The target is a sigma factor from Brevundimonas: MIQTFARTVLGFMDGQVSTLQRIRPPVTAMGGEHDRLIEAVALRRDREAFARLFEHFAPRLKAYLMKAGAPAGAAEDFAQDAMLTVWRKAELFDSSKARAATWIFTIAR

The starting binder is a nanobody: EVQLVESGGGLVQAGGSLRLSCVASGITISNGVLAWYRQPPGNERDWVATIIGSSTFYADSVKGRFTVSRDNAKNTLYLQMNSLEPEDTATYYCWDPDYNIWGQGTLVTVSS

Here is the predicted structure of the unmutated complex.
């Protein structure tokens, strides 16, 4: 599990680096974990990946909706519906078009 | 054919406990995402709890009182409900989002 700083590590380039060792942008590394979790759900219905997404995003969706004026119970129900939609439709996620957070909040609307 | 069947509902006094069961047939639930929802009389369906693998998540209104669990040998999802309040009166449904199926519901009535 816990790796050392694999970005650099992970940034790393199997292979082939000439002086362009950083072909991968740092932003992808920071945001890529949630993208990879959605992809794991899409490809193999990975329940541990989904639990991590759920744990991270469900409270944030609820808080967002409450800040927009929804009562706590309604915000909670809507956040849950959104997360279950993420589970059902994970194969529609396209990391080349949106980051995980943007896509998930768009489902929530 | 895939089917979810809830049972265990009934009339119980406030402060009491009840355990609901949701038996799956036609699928194995051991690896899935499953949820409990409830519909109070005259109201919309509210989320209660979700189990994802070994992780469990609860609505704020039921935290500390309700526990969701899964028995893989019996292909059954449970909802243990303790310290019941009249506001818990509802028809309780289990849901499997992978198959987008709901059970028929089981009525829980909590009297004061």
């Amino acid at each position: 599990m816990i790796q050392t700083f694999a970005r650099t590590v992970l940034g790393f380039m199997d292979g082939q680096v000439s002086t362009l060792q950083r072909i991968r942008p740092p932003v992808t590394a920071m945001g890529g974990e949630h993208d990879r979790l959605i992809e794991a759900v899409a490809l193999r219905r990975d329940r541990e990946a989904f639990a991590r997404l759920f744990e991270h995003f469900a409270p944030r969706l609820k808080a967002y909706l409450m800040k927009a004026g929804a009562p706590a119970g309604a915000a909670e129900d809507f956040a849950q519906d959104a997360m279950l939609t993420v589970w059902r439709k994970a194969e529609l996620f396209d990391s080349s078009k949106a980051r995980a957070a943007t896509w998930i909040f768009t489902i929530a609307r | 054919e895939v089917q979810l069947v809830e049972s265990g509902g009934g009339l119980v006094q406030a402060g009491g406990s009840l355990r609901l069961s949701c038996v799956a047939s036609g699928i194995t639930i051991s690896n899935g995402v499953l949820a409990w929802y409830r519909q109070p009389p005259g109201n919309e369906r509210d989320w209660v709890a979700t189990i994802i693998g070994s992780s469990t998540f609860y609505a704020d209104s039921v935290k500390g009182r309700f526990t969701v669990s899964r028995d893989n040998a019996k292909n059954t999802l449970y909802l243990q409900m303790n310290s019941l309040e009249p506001e818990d009166t509802a028809t309780y449904y289990c849901w499997d989002p992978d198959y987008n199926i709901w059970g028929q519901g089981t009525l829980v009535t909590v009297s004061s």

All structures and binding effects here, however plausible, are computed predictions, not measurements.

## Candidate 1

Binder T50 rests against target F54, S55 grazes target A51, and P97 lies against target W87 and R88. What does T50Y+S55W+P97I do?

It is predicted to be strongly deleterious, and no reliable binding pose emerges. The new aromatics may crowd the interface, but no single mutation can be blamed. The starting nanobody remains the working design.

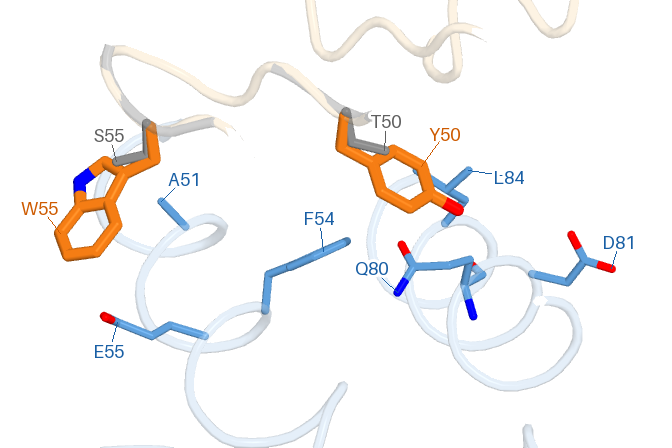
S55W and T50Y overlaid on the earlier pose near target A51, F54 and Q80, with old side chains gray, new ones orange and target residues blue. Each close-up shows one of several predicted models, with close polar atoms joined by dashes; the text counts only contacts that most of the models share.

## Candidate 2

What happens when T50K alone replaces the CDR2 threonine that touches target F54?

The mutation is predicted to destabilize the complex severely, leaving the nanobody's placement uncertain. A long, charged lysine probably fits poorly where a compact threonine meets an aromatic ring.

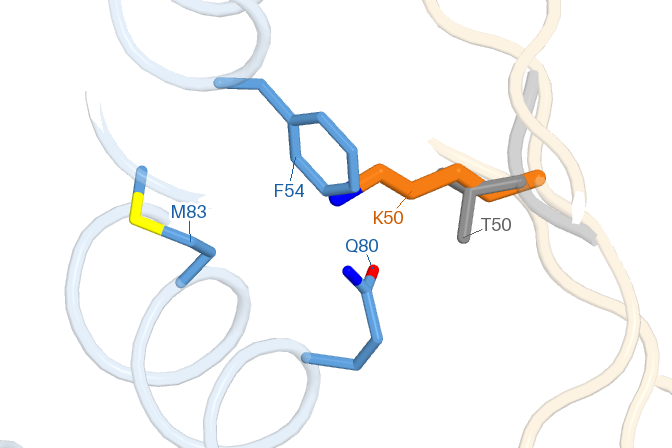
T50K overlaid on the earlier pose, with target F54, Q80 and M83.

## Candidate 3

In CDR3, P97 contacts target W87 and R88, while N100 brushes target R88. Binder D98 forms a salt bridge with target R45 and both packs against and hydrogen-bonds to target W87. How does P97L+D98A+N100D fare?

A large destabilization is predicted, with no dependable pose. Alanine cannot make the aspartate's polar side-chain contacts, a plausible cause, though the other mutations may contribute.

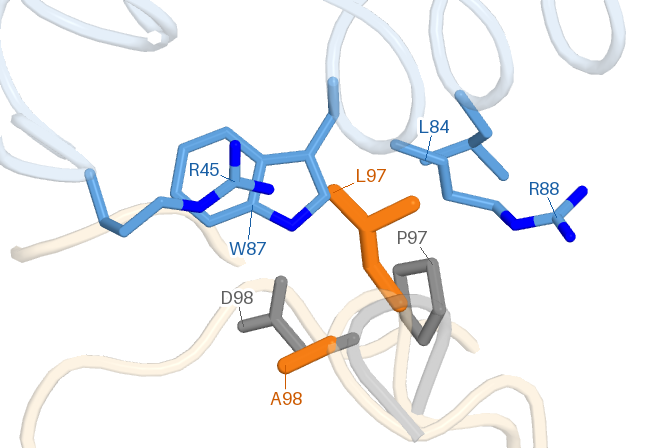
P97L and D98A on the earlier pose, beside target R45, W87 and R88.

## Candidate 4

Binder N31 hydrogen-bonds to target R47, T50 touches target F54, and I52 nestles among target R47, F50, A51 and F54. What follows from N31E+T50D+I52R?

The combination is predicted to be highly deleterious, and its binding geometry is unresolved. Charges at binder positions 50 and 52 would likely be costly to bury against this largely nonpolar patch, although their effects are not separated.

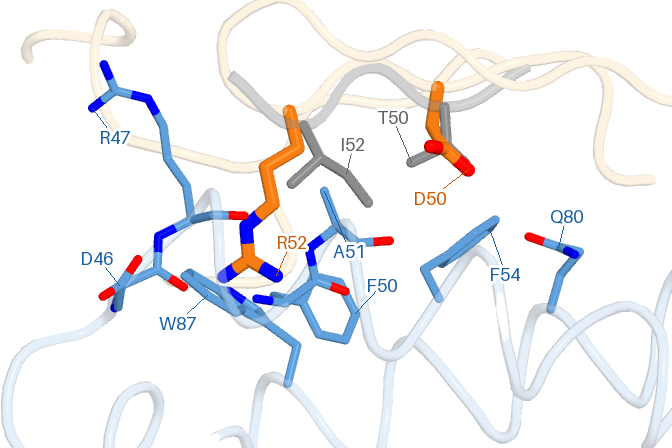
I52R and T50D on the earlier pose, near target R47, F50 and F54.

## Candidate 5

D98Y puts an aromatic ring in place of the aspartate that engages target R45 and W87. What is the effect?

It is predicted to destabilize the complex greatly, and no trustworthy pose is found. Tyrosine could in principle pack against tryptophan, but it cannot form a salt bridge, which suggests that the negative charge matters here.

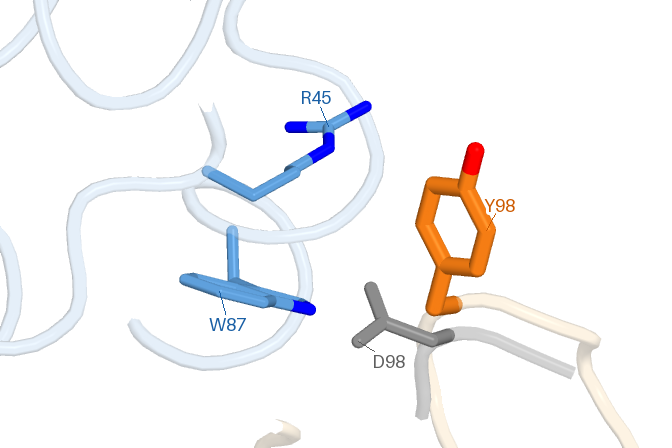
D98Y with target R45 and W87.

## Candidate 6

N31D+I52M alters a hydrogen-bond partner of target R47 and the isoleucine lying against target R47, F50, A51 and F54. How does the complex respond?

The pair is predicted to be deleterious. Binder D31 makes a backbone hydrogen bond with target R47, while M52 loses that arginine but keeps its other neighbors. Target F54 exchanges contact with binder T50 for binder W47, and binder F57 reaches target A51. Flexible methionine may fill the patch less snugly than isoleucine, but N31D could share the blame.

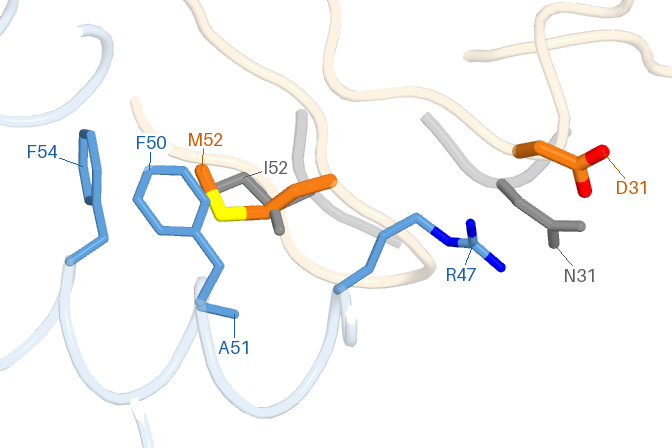
I52M and N31D with target R47, F50, A51 and F54.

## Candidate 7

What does P97E do to the site where proline meets target W87 and R88?

The prediction is strongly deleterious, without a settled pose. Although an arginine is nearby, glutamate may be too polar for a site that also borders tryptophan.

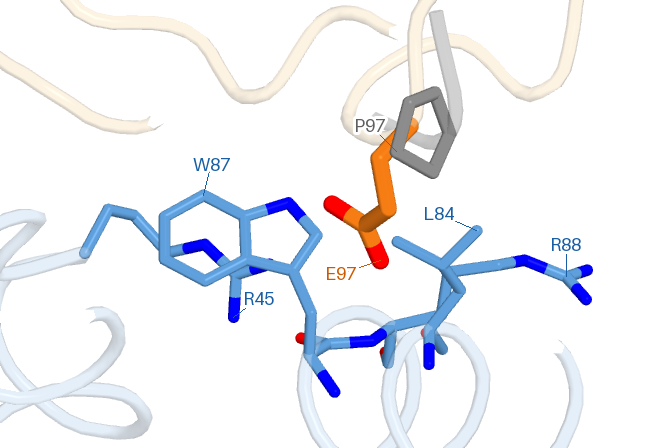
P97E on the earlier pose, near target L84, W87 and R88.

## Candidate 8

Binder A59 only just reaches target E76. What comes of enlarging it through A59H?

This mutation is predicted to destabilize the complex. The histidine packs against target E76 and hydrogen-bonds to target D77, but binder W47 loses its backbone hydrogen bond with D77. The new contacts may not repay the one they displace.

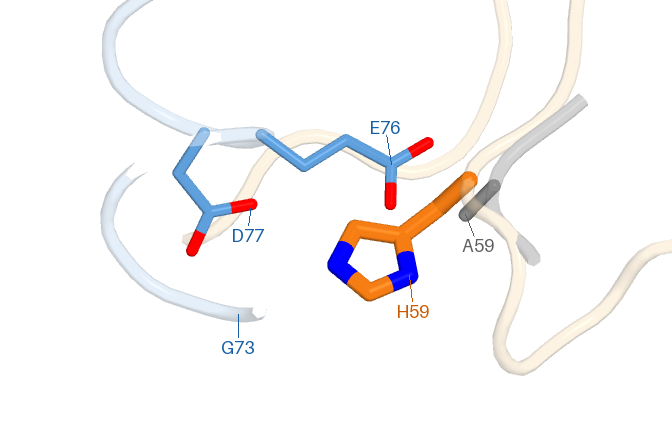
A59H with target G73, E76 and D77.

## Candidate 9

Binder V33 sits against target F50 and W87, G53 skims target R47, and D98 engages target R45 and W87. What is expected of V33I+G53R+D98P?

Together they are predicted to be severely deleterious, yielding no credible pose. Proline removes the acid and constrains CDR3, while the new arginine may repel target R47. The individual contributions cannot be told apart.

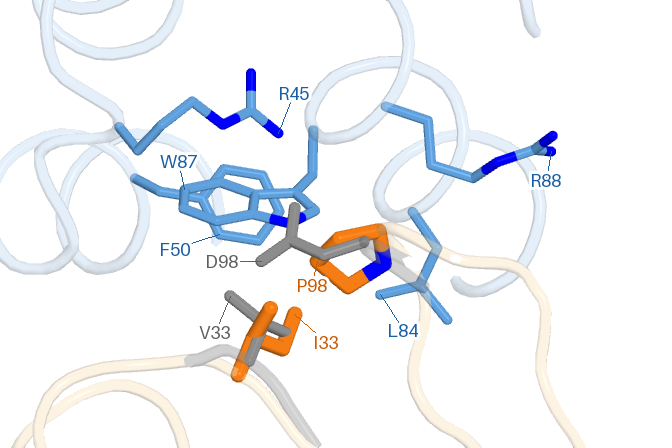
D98P and V33I on the earlier pose, with target R45, F50 and W87.

## Candidate 10

Binder S30, in CDR1, has no consistent contact with the target. How does S30D compare with the working design?

It is predicted to be neutral and is not kept. The aspartate also finds no steady partner, probably because it faces solvent.

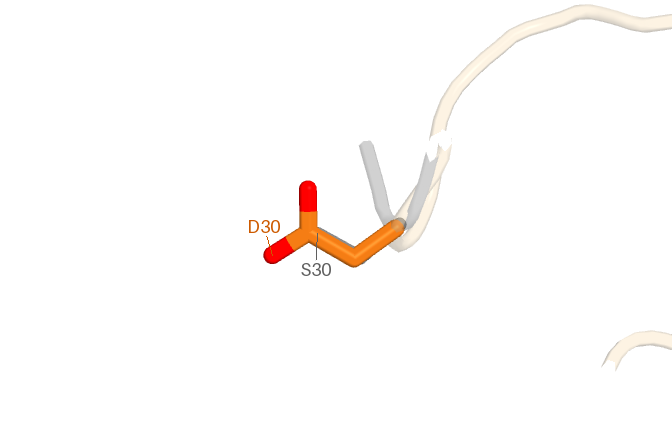
S30D with the old binder overlaid on the new pose and no target residue close enough to draw.

## Candidate 11

What happens when P97I, on its own, replaces the proline next to target W87 and R88?

It is predicted to be beneficial and enters the working design. The isoleucine packs against target L84 instead. Binder D98 switches its salt bridge from target R45 to R47, and binder Y37 loses its hydrogen bond to target D81. Hydrophobic contact with leucine plausibly explains why isoleucine suits a site that glutamate does not. Candidate 1's predicted loss therefore probably involves its other mutations, and the same may hold for candidate 3 with its similar leucine.

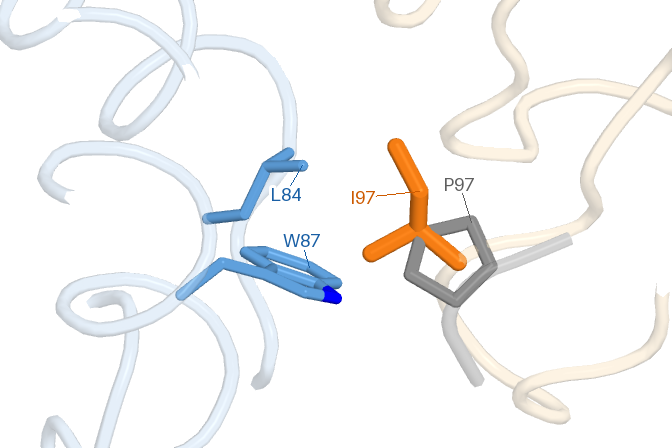
P97I near target L84 and W87, with the old binder overlaid on the new pose.

## Candidate 12

Binder F57 now lies across target A51, F54 and E55. What does the added hydroxyl of F57Y bring?

It is predicted to destabilize the complex sharply. The tyrosine still packs against target F54 and E55 and hydrogen-bonds to E55 and the A51 backbone, while binder Y37 regains its bond to target D81. These contacts do not explain the result, though stripping water from the hydroxyl may be costly.

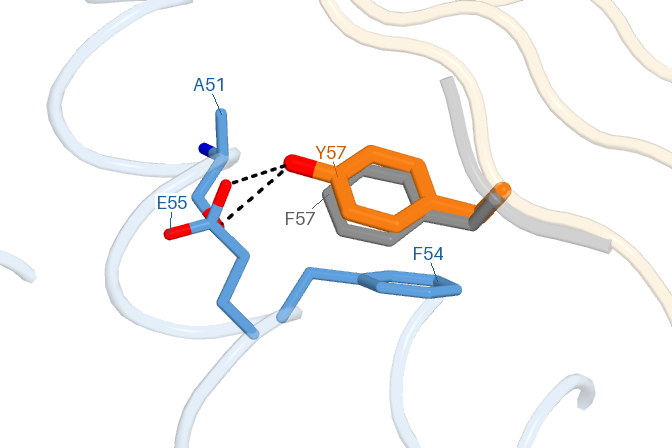
F57Y with target A51, F54 and E55.

## Candidate 13

Binder G32 grazes target R47, while D98 pairs with that arginine and both packs against and hydrogen-bonds to target W87. How does G32H+D98E turn out?

The pair is predicted to stabilize the complex, and both mutations are carried forward. The histidine still scarcely meets target R47. The glutamate keeps the salt bridge and the packing but gives up the hydrogen bond. Its longer reach may ease the charge pairing, though the contacts show no clear gain and neither mutation is tested alone.

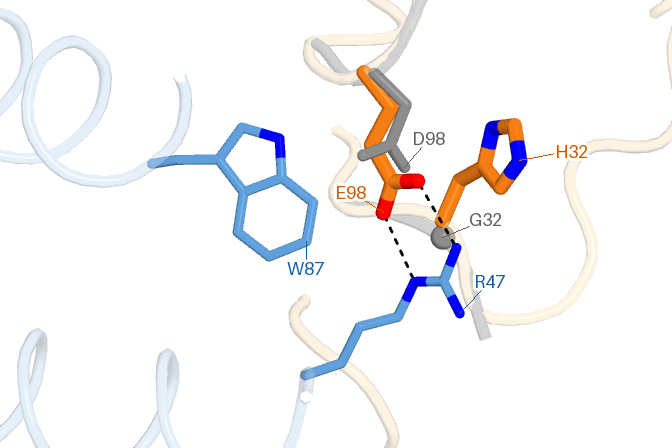
D98E and G32H with target R47 and W87.

## Candidate 14

Binder V33 contacts target F50 and W87, Y58 brushes target E76, and W95 leans on target L84. What results from V33I+Y58L+W95Y?

This combination is predicted to be beneficial and becomes the working design. Binder I33 keeps both aromatic partners, L58 has no lasting contact, and Y95 trades its packing for a hydrogen bond to target R88. Binder T50 gains a hydrogen bond to target Q80, and binder I97 a backbone one with R88. The added bonds and a fuller hydrophobic side chain at position 33 may help, but the credit belongs to the set.

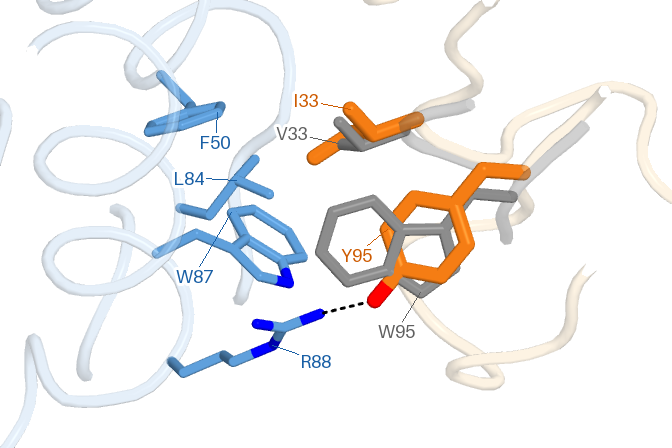
V33I and W95Y with target F50, L84, W87 and R88.

## Candidate 15

Binder T50 now engages target F54 and Q80, Y95 bonds to target R88, and E98 meets target R47 and W87. Where does T50S+Y95D+E98L lead?

A major destabilization is predicted, and the nanobody cannot be placed reliably. As in every candidate lacking an acid at position 98, the missing salt bridge is a suspect. Losing the threonine's methyl group and the tyrosine's reach could also matter.

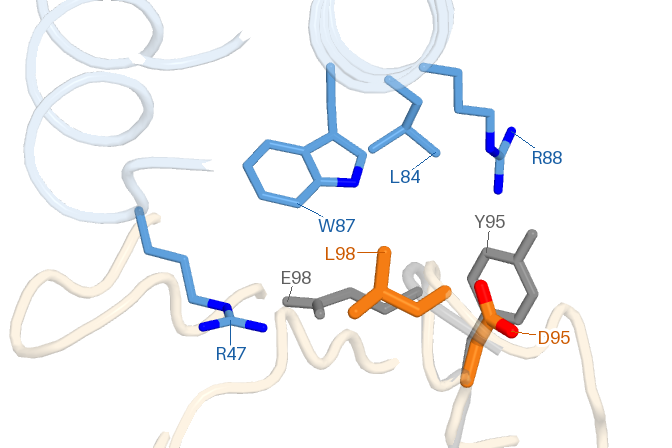
E98L and Y95D on the earlier pose, near target R47, W87 and R88.

## Candidate 16

I52L moves a branch in the side chain that touches target R47, F50, A51 and F54. What is the consequence?

The swap is predicted to be deleterious. Leucine keeps the same partners, but binder T50 loses both its packing against target F54 and its hydrogen bond to target Q80. Isoleucine's shape seems to help seat its neighbor, consistent with T50 also losing F54 in the methionine candidate.

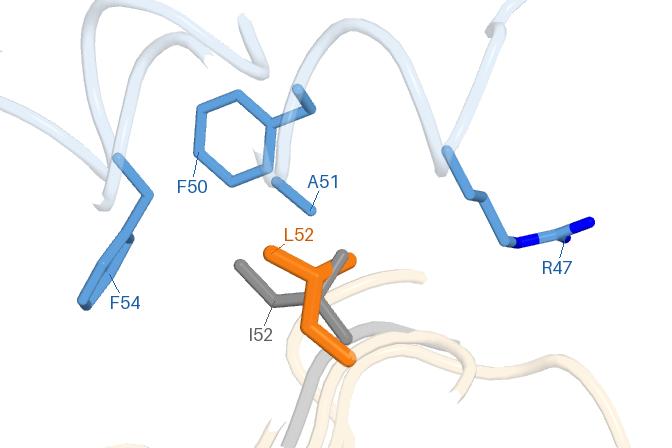
I52L with target R47, F50, A51 and F54.

## Candidate 17

Binder H32 lightly touches target R47, and I52 contacts target R47, F50, A51 and F54. What about H32R+I52L?

This pair is predicted to be strongly deleterious. Binder R32 brings positive charge close to target R47, and L52 no longer reaches target F54. Binder N31 stops packing against R47, and T50 loses its bond to target Q80. Since I52L alone is milder, charge repulsion likely adds to the damage.

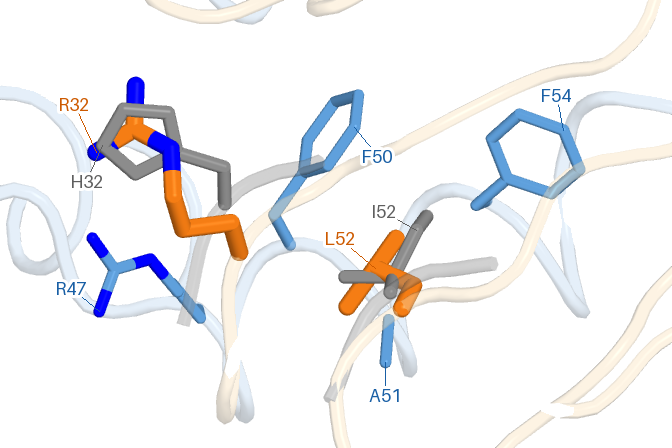
I52L and H32R with target R47, F50, A51 and F54.

## Candidate 18

Binder S55 makes only glancing contact with target E48 and A51. How does S55E perform?

It is predicted to leave stability essentially unchanged and is not adopted. The glutamate forms a salt bridge with target R52 but also approaches the target's own E55, so attraction and repulsion may cancel. Elsewhere, binder I33 gains contact with target R47, while the hydrogen bonds from binder T50 and I97 to target Q80 and R88 disappear.

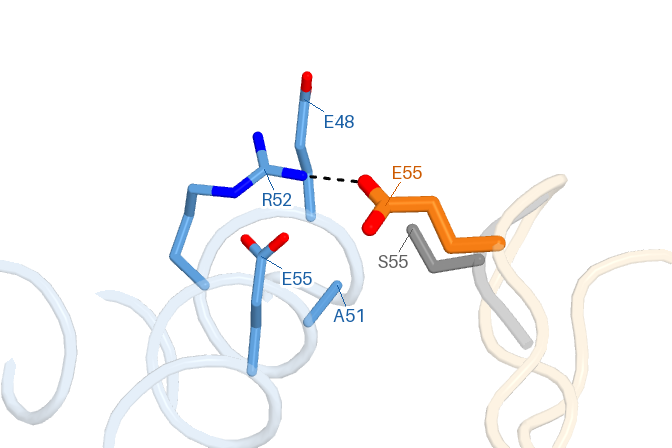
Binder S55E with target E48, A51, R52 and E55.

## What the predictions favor

The best design overall is candidate 14: EVQLVESGGGLVQAGGSLRLSCVASGITISNHILAWYRQPPGNERDWVATIIGSSTFLADSVKGRFTVSRDNAKNTLYLQMNSLEPEDTATYYCYDIEYNIWGQGTLVTVSS

It carries G32H+V33I+Y58L+W95Y+P97I+D98E and is predicted to form a far more stable complex than the starting nanobody, with a confidently modelled interface.

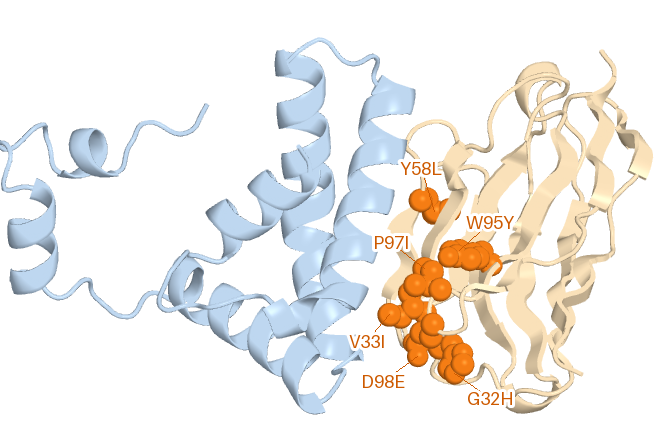
The final complex, with the target pale blue, the binder pale orange and mutated side chains as orange spheres.

The predictions favor a closely fitted, largely nonpolar center. Binder I33, T50, I52 and F57 cover target F50, A51, F54 and W87, and hydrophobic I97 meets target L84. Polar contacts surround this center. An acid at binder position 98 pairs with target R47, binder N31 bonds to the same arginine, and Y95 bonds to target R88. The framework contributes too, though it is never varied: binder Y37 and W47 engage target Q80, and binder D60 pairs with target K62.

The predictions argue against removing the acid at binder position 98, placing bulk or charge at 50, putting an acid at 97, or bringing arginine near target R47. Even conservative mutations such as I52L and F57Y are computed to weaken binding, and extra hydrogen bonds at 57 or 59 do not ensure a gain. Acids at the peripheral positions 30 and 55 offer no predicted advantage.